# Mutating a minibinder against a bacterial DUF1801 protein

Our target is a bacterial DUF1801 domain-containing protein.

Target sequence: MKSVEVDKYLADLDPDRKAALETIRSLIFDTIPGVVETMKYRMPTYELEDVVCAVASQKHYMSLYMDTFLVEKYRSTLGNLDIGKSCIRFKRINDLPLNIVKKILVETVKRKGRA

Starting binder: SPEEEALVKELLKILASFIGHMEEKGMSKAESYKKKIAEAKTIDQLKDLVYDMSSDLRNHEFQ

Computed backbone of the complex, before any changes:
């Protein structure tokens, strides 16, 4: 179920940032139908039992937080993106390989289902 | 401007909430962030602090 607090967060963004984060939001709900959307630490946060991923709009880039181990596993396929300890940074949605993001989300959910 | 003043007030509320979360979790960085908040002079500095503190809180959560 979509969060009203996340709706407000997105509404306050510049149009290009709003559109980019809405694309990622749709990918998350399409990939993980039972996911719970919340606002935590002023970030849209996505959980099944614990955190699966989170997104943030920053001054010069957007950040996508996902499982650190899986981000490292797929690092070579994430292109030239700036990958920090816990986040993938991108300036435009087209710079983010959504097929790889989806793979990471699927594998994150599979690991949680095995627990 | 009234719009900028409203944004500053909102950012300060967020930062105060983050300080509370850091203190609840025993994070020593809370004290240095309080100083940085008090010293901030621009909206951009406040926004940078929101990013930095939210990132530290998220990282603490992941260990």
């Amino acid at each position: 179920m979509k969060s009203v607090e996340v709706d407000k967060y997105l509404a306050d963004l510049d149009p290009d940032r709003k559109a980019a984060l809405e694309t990622i939001r749709s990918l998350i709900f399409d990939t993980i139908p039972g996911v719970v959307e919340t606002m935590k630490y002023r970030m849209p946060t996505y959980e099944l039992e614990d955190v699966v991923c989170a997104v943030a709009s920053q001054k010069h880039y957007m950040s996508l937080y996902m499982d650190t181990f899986l981000v490292e596993k797929y690092r070579s396929t994430l292109g030239n993106l700036d990958i920090g300890k816990s986040c993938i940074r991108f300036k435009r949605i087209n710079d983010l390989p959504l097929n790889i993001v989806k793979k990471i989300l699927v594998e994150t959910v599979k690991r949680k289902g095995r627990a | 401007s009234p719009e900028e003043e409203a944004l500053v007030k909102e950012l300060l509320k967020i930062l105060a909430s983050f300080i509370g979360h850091m203190e609840e979790k025993g994070m020593s960085k809370a004290e240095s962030y309080k100083k940085k908040i008090a010293e901030a002079k621009t909206i951009d500095q406040l926004k940078d602090l929101v990013y930095d503190m939210s990132s530290d809180l998220r990282n603490h959560e992941f260990q």

Every structure and binding effect here is predicted by computation, not measured in a laboratory.

## 1. N59->E

We begin in the binder's third helix with N59->E. Of the two, starting design and mutant, the mutant is the better predicted binder. Asparagine hydrogen-bonds to target S86, whereas the longer, negative glutamate lies against target Y65 and forms a salt bridge with R89. Binder K25 also gains a hydrogen bond to target Y41. This becomes our working design.

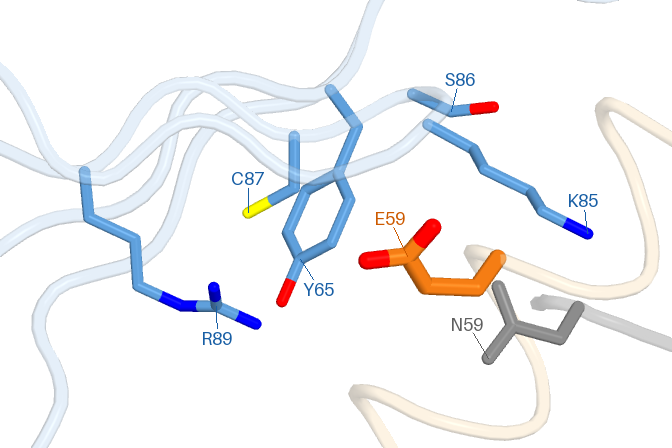
N59->E, with the old side chain gray, the new one orange, and target residues including Y65, S86 and R89 blue. In every panel, a dashed line is a polar contact in that particular model; the description keeps to bonds found in a majority of the models.

## 2. E59->Y

With E59->Y, the binder's predicted hold loosens sharply. Tyrosine rests against target K85, giving up both Y65 and R89. Binder S55 picks up Y65, but K25 and S54 lose their contacts with target Y41, and binder F62 leaves target C53. The ring may be too bulky here, and we keep glutamate.

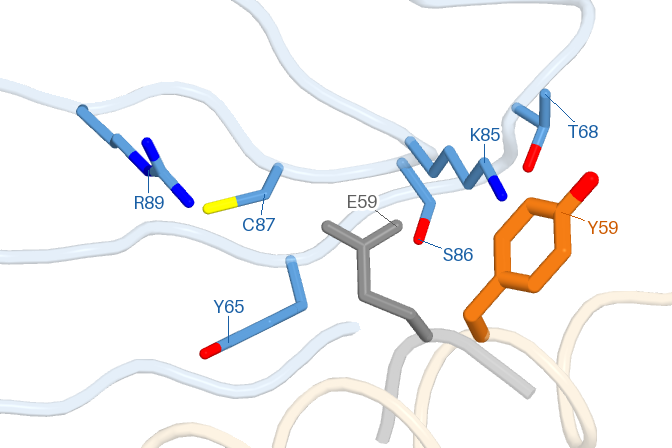
E59->Y beside target Y65, K85 and R89.

## 3. E61->Q

The computed grip of the E61->Q mutant, also in the third helix, loosens. Both side chains touch target V51, and the only contact lost is between binder F62 and target C53. That explains little, though glutamine's similar shape suggests that the missing charge matters. E61 stays.

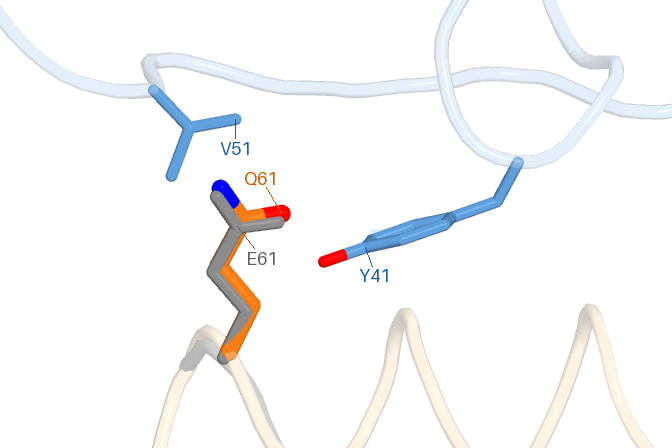
E61->Q beside target Y41 and V51.

## 4. E59->S

With E59->S, the binder is predicted to bind less tightly. Serine hydrogen-bonds to the backbone of target K85 but reaches neither Y65 nor R89. Like the original asparagine, it offers a short polar contact, which seems a poor substitute. We stay with glutamate.

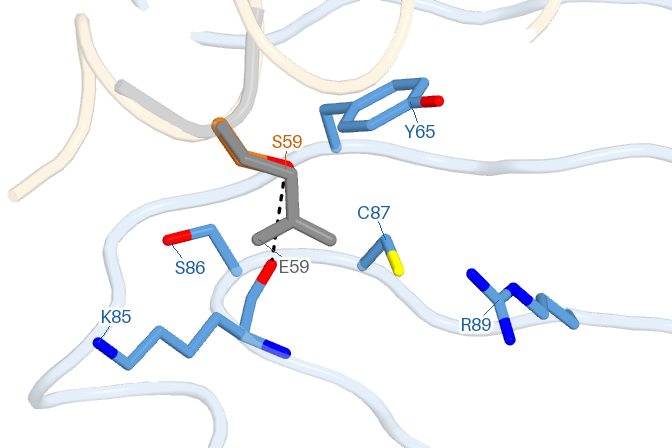
E59->S beside target Y65, K85 and R89.

## 5. E59->L

Introduced into this binder, E59->L is roughly neutral for predicted binding. Leucine sits against target Y65 and S86 with no salt bridge, and binder F62 loses target C53. So the charge looks dispensable. What glutamate and leucine share, and the other three residues lack, is contact with Y65. The working design keeps E59.

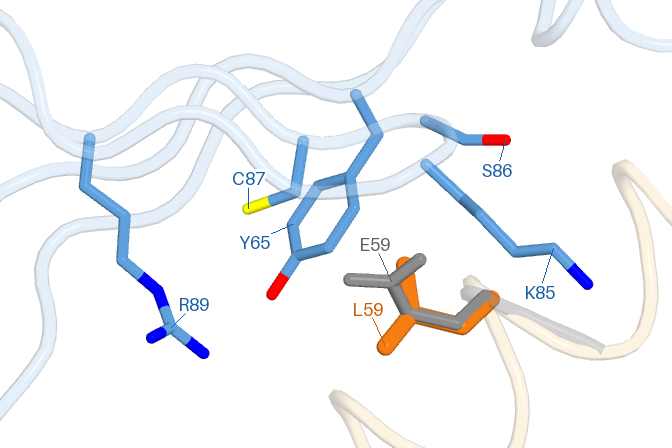
E59->L beside target Y65, S86 and R89.

## 6. S54->W

Between the working design and the S54->W mutant, the predictions favor the working design by far. This third-helix serine nestles against target Y41. Tryptophan meets target D50 and V51 instead, and the binder docks differently, so there is probably no room for its rings. We keep serine.

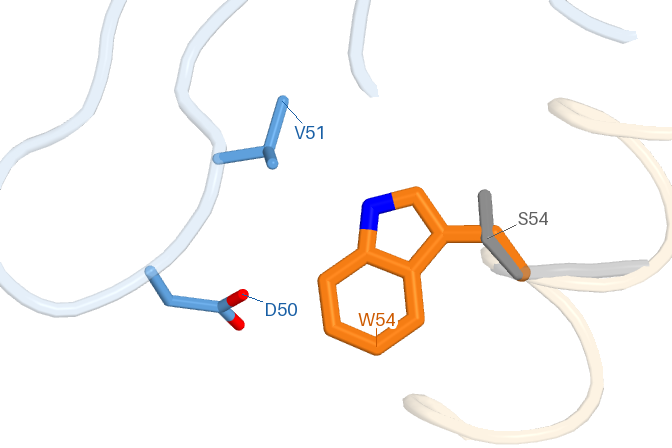
S54->W beside target D50 and V51, with the previous binder overlaid.

## 7. H21->L

Now to the first helix: with H21->L, the modelled hold tightens. Both residues lie against target Y41, but nonpolar leucine may be easier to bury against that ring. Binder E61 gains a hydrogen bond to Y41, while binder R58 loses its packing on target T45 and its hydrogen bond to the K40 backbone. We carry L21 forward alongside E59.

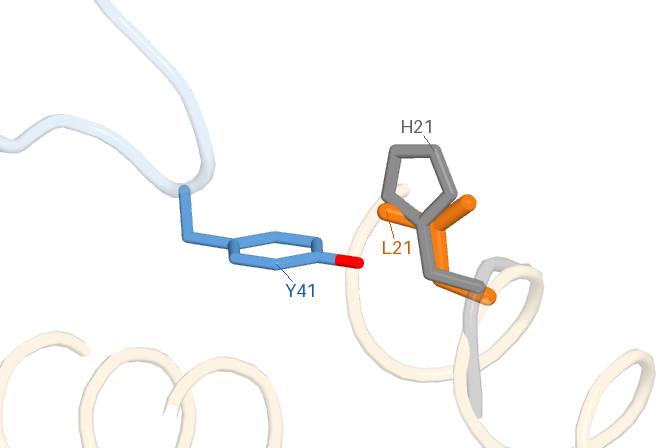
H21->L beside target Y41.

## 8. F62->S

The predicted grip of the F62->S mutant loosens dramatically. Near the end of the third helix, phenylalanine contacts target V51, V52, Y65, M66, D67 and S86, and makes a backbone hydrogen bond with T68. Serine holds no lasting contact, and the binder repositions. We appear to have removed an anchor, so F62 stays.

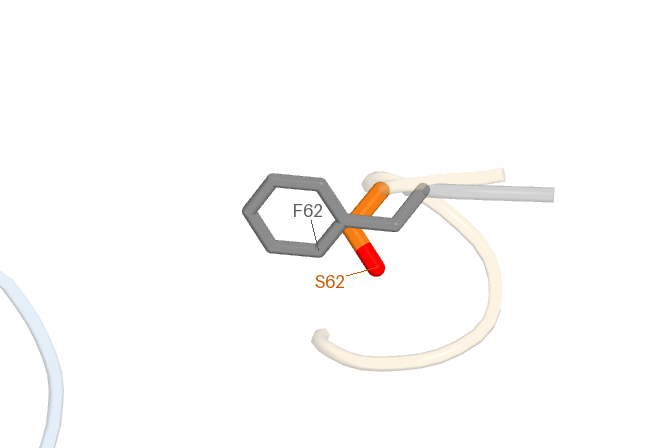
F62->S with the previous binder overlaid and no target residue near enough to draw.

## 9. S54->I

With S54->I, the binder is expected to bind much less tightly. Isoleucine retains target Y41 and adds V51, yet the binding arrangement changes again. Two larger, hydrophobic residues have now displaced the binder, suggesting that this spot needs something small. Serine remains.

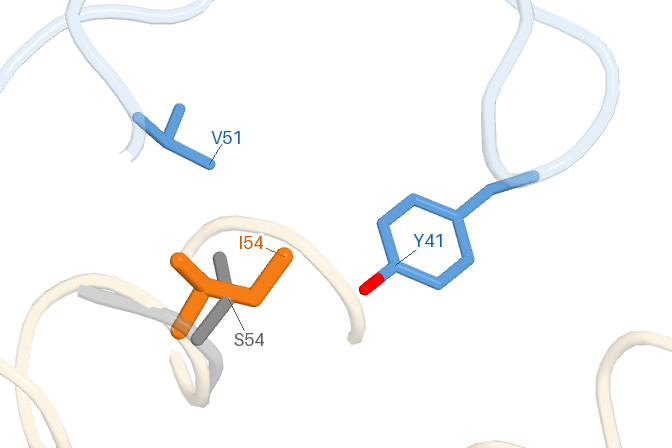
S54->I beside target Y41 and V51, with the previous binder overlaid.

## 10. I14->F

In the first helix, I14->F is a large setback for predicted binding. Either side chain leans on target R42. Binder V50 now touches R42 too, while binder E61 loses its hydrogen bond to target Y41. These small changes hardly account for the drop, though the ring may crowd its neighbors. We retain isoleucine.

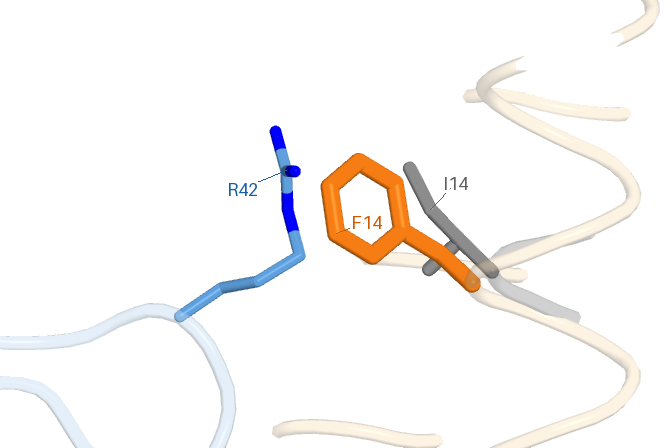
I14->F beside target R42.

## 11. E61->W

Compare the E61->W mutant with the working design, and the better predicted binder is the working design. Glutamate by now makes a salt bridge with target K40 and a hydrogen bond to Y41, and touches V51, despite sitting near the target's negative E47. Tryptophan just contacts D50 and V51. Binder R58 gains target V51 but loses its hydrogen bond to T45. The lost polar links probably outweigh the new packing, and E61 stays.

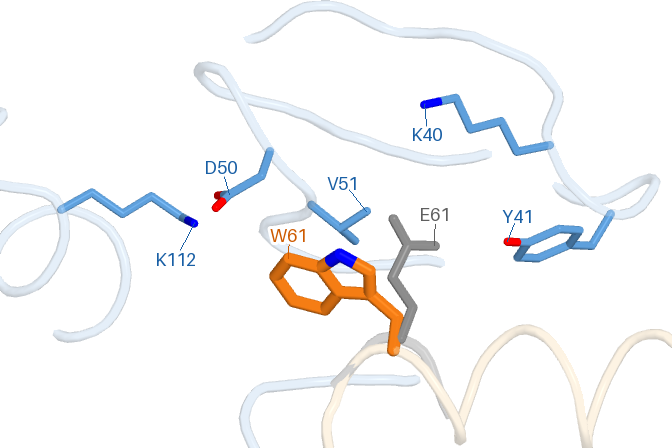
E61->W beside target K40, Y41, D50 and V51.

## 12. L7->K

With L7->K, the computed hold is essentially unchanged. Neither residue at this first-helix position makes persistent contact with the target, which is presumably why the added charge matters so little. We leave leucine in place.

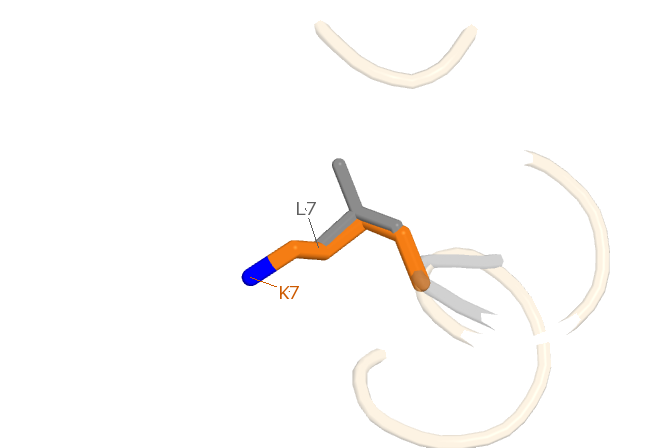
L7->K, with no target residue near enough to draw.

## 13. S55->Y

The modelled grip of the S55->Y mutant loosens greatly. This third-helix serine hydrogen-bonds to target Y65, while tyrosine presses against Y65 and C87. Binder R58 regains its bond to the target's K40 backbone, but binder E59 loses Y65 and E61 loses its hydrogen bond to target Y41. The ring seems to disrupt more than it supplies, so we keep serine.

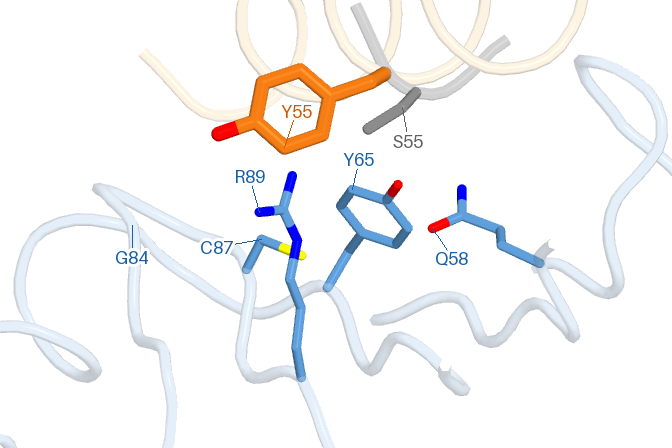
S55->Y beside target Y65, C87 and R89.

## 14. E61->M

With E61->M, the binder is predicted to bind far less tightly. Methionine only rests on target Y41, forfeiting the hydrogen bond, the K40 salt bridge and the V51 contact. All three replacements remove a negative charge, which may be their shared weakness, though the contacts leave unclear why methionine costs most. Glutamate remains.

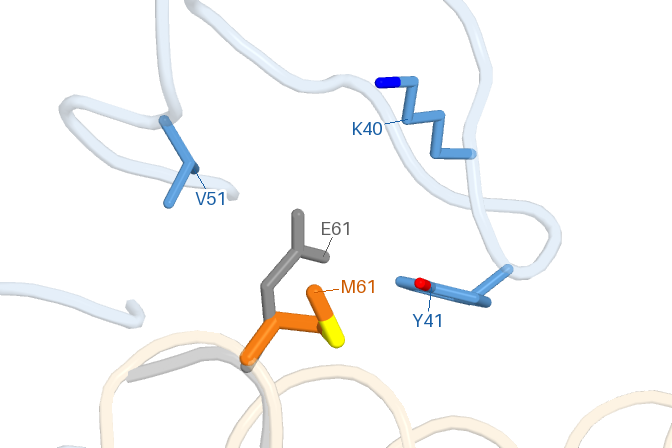
E61->M beside target K40, Y41 and V51.

## 15. F62->H

Introduced into the working design, F62->H is a major setback for computed binding. Histidine merely grazes target D50, phenylalanine's broad contacts vanish, and the binder settles differently. A ring alone is apparently insufficient: with serine, this points to a need for a large nonpolar side chain. We keep F62.

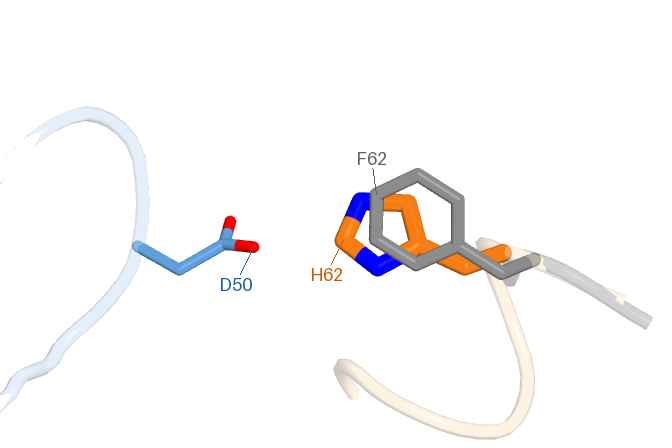
F62->H beside target D50, with the previous binder overlaid.

## 16. R58->M

Of the working design and the R58->M mutant, the mutant is the better predicted binder. In the third helix, arginine lies against target Y41, M43, A54 and Y65 and hydrogen-bonds to T45. Methionine keeps all these partners, trading the hydrogen bond for packing. It probably suits this largely nonpolar patch because it fills the space without burying a charge. Binder E61 also packs against target Y41 and no longer sits close to E47. We adopt M58.

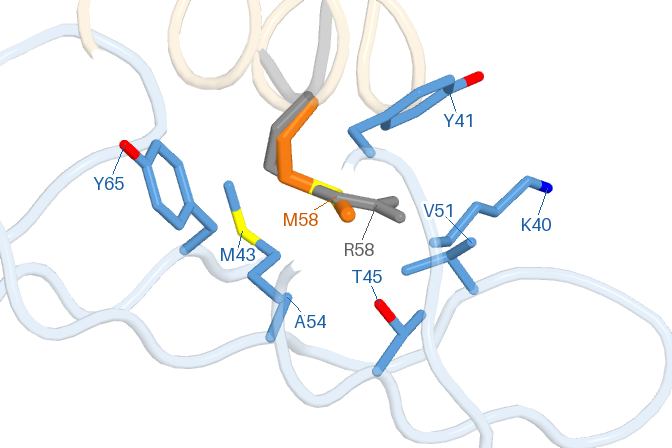
R58->M beside target Y41, M43, T45, A54 and Y65.

## What the target wants

Our best design carries H21->L/R58->M/N59->E and is predicted to bind far better than the start, with a confidently modelled interface.

Final binder: SPEEEALVKELLKILASFIGLMEEKGMSKAESYKKKIAEAKTIDQLKDLVYDMSSDLMEHEFQ

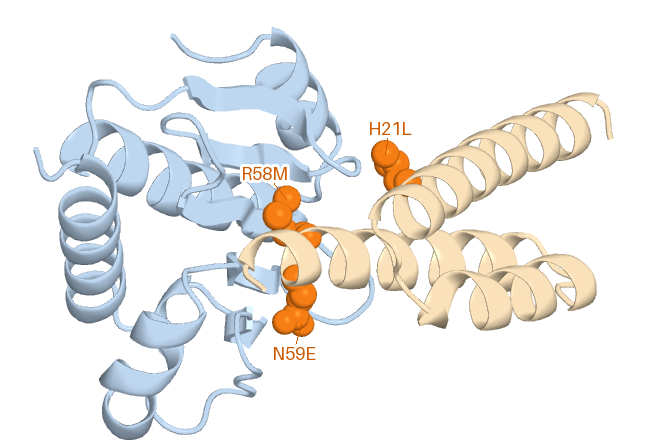
The final complex, with the target pale blue, the binder pale orange and the mutated side chains as orange spheres.

The predictions favor a binder built around two target tyrosines, Y41 and Y65. From the first helix, leucine at 21 covers Y41, and isoleucine is preferred to phenylalanine at 14, against target R42. From the third, methionine at 58 spans both tyrosines, and phenylalanine at 62 anchors the patch around target V51 and Y65.

Position 59 favors a medium-sized side chain that reaches target Y65, either glutamate or leucine, although the final E59 no longer shows its salt bridge. Position 61 favors glutamate, pairing with target K40 and hydrogen-bonding to Y41. Binder F18, K25, D48, Y51 and L57 also make contacts, but their preferences are untested.

The predictions argue against bulk in place of the serines at 54 and 55, short polar residues or tyrosine at 59, removing the charge at 61, and smaller polar residues at 62.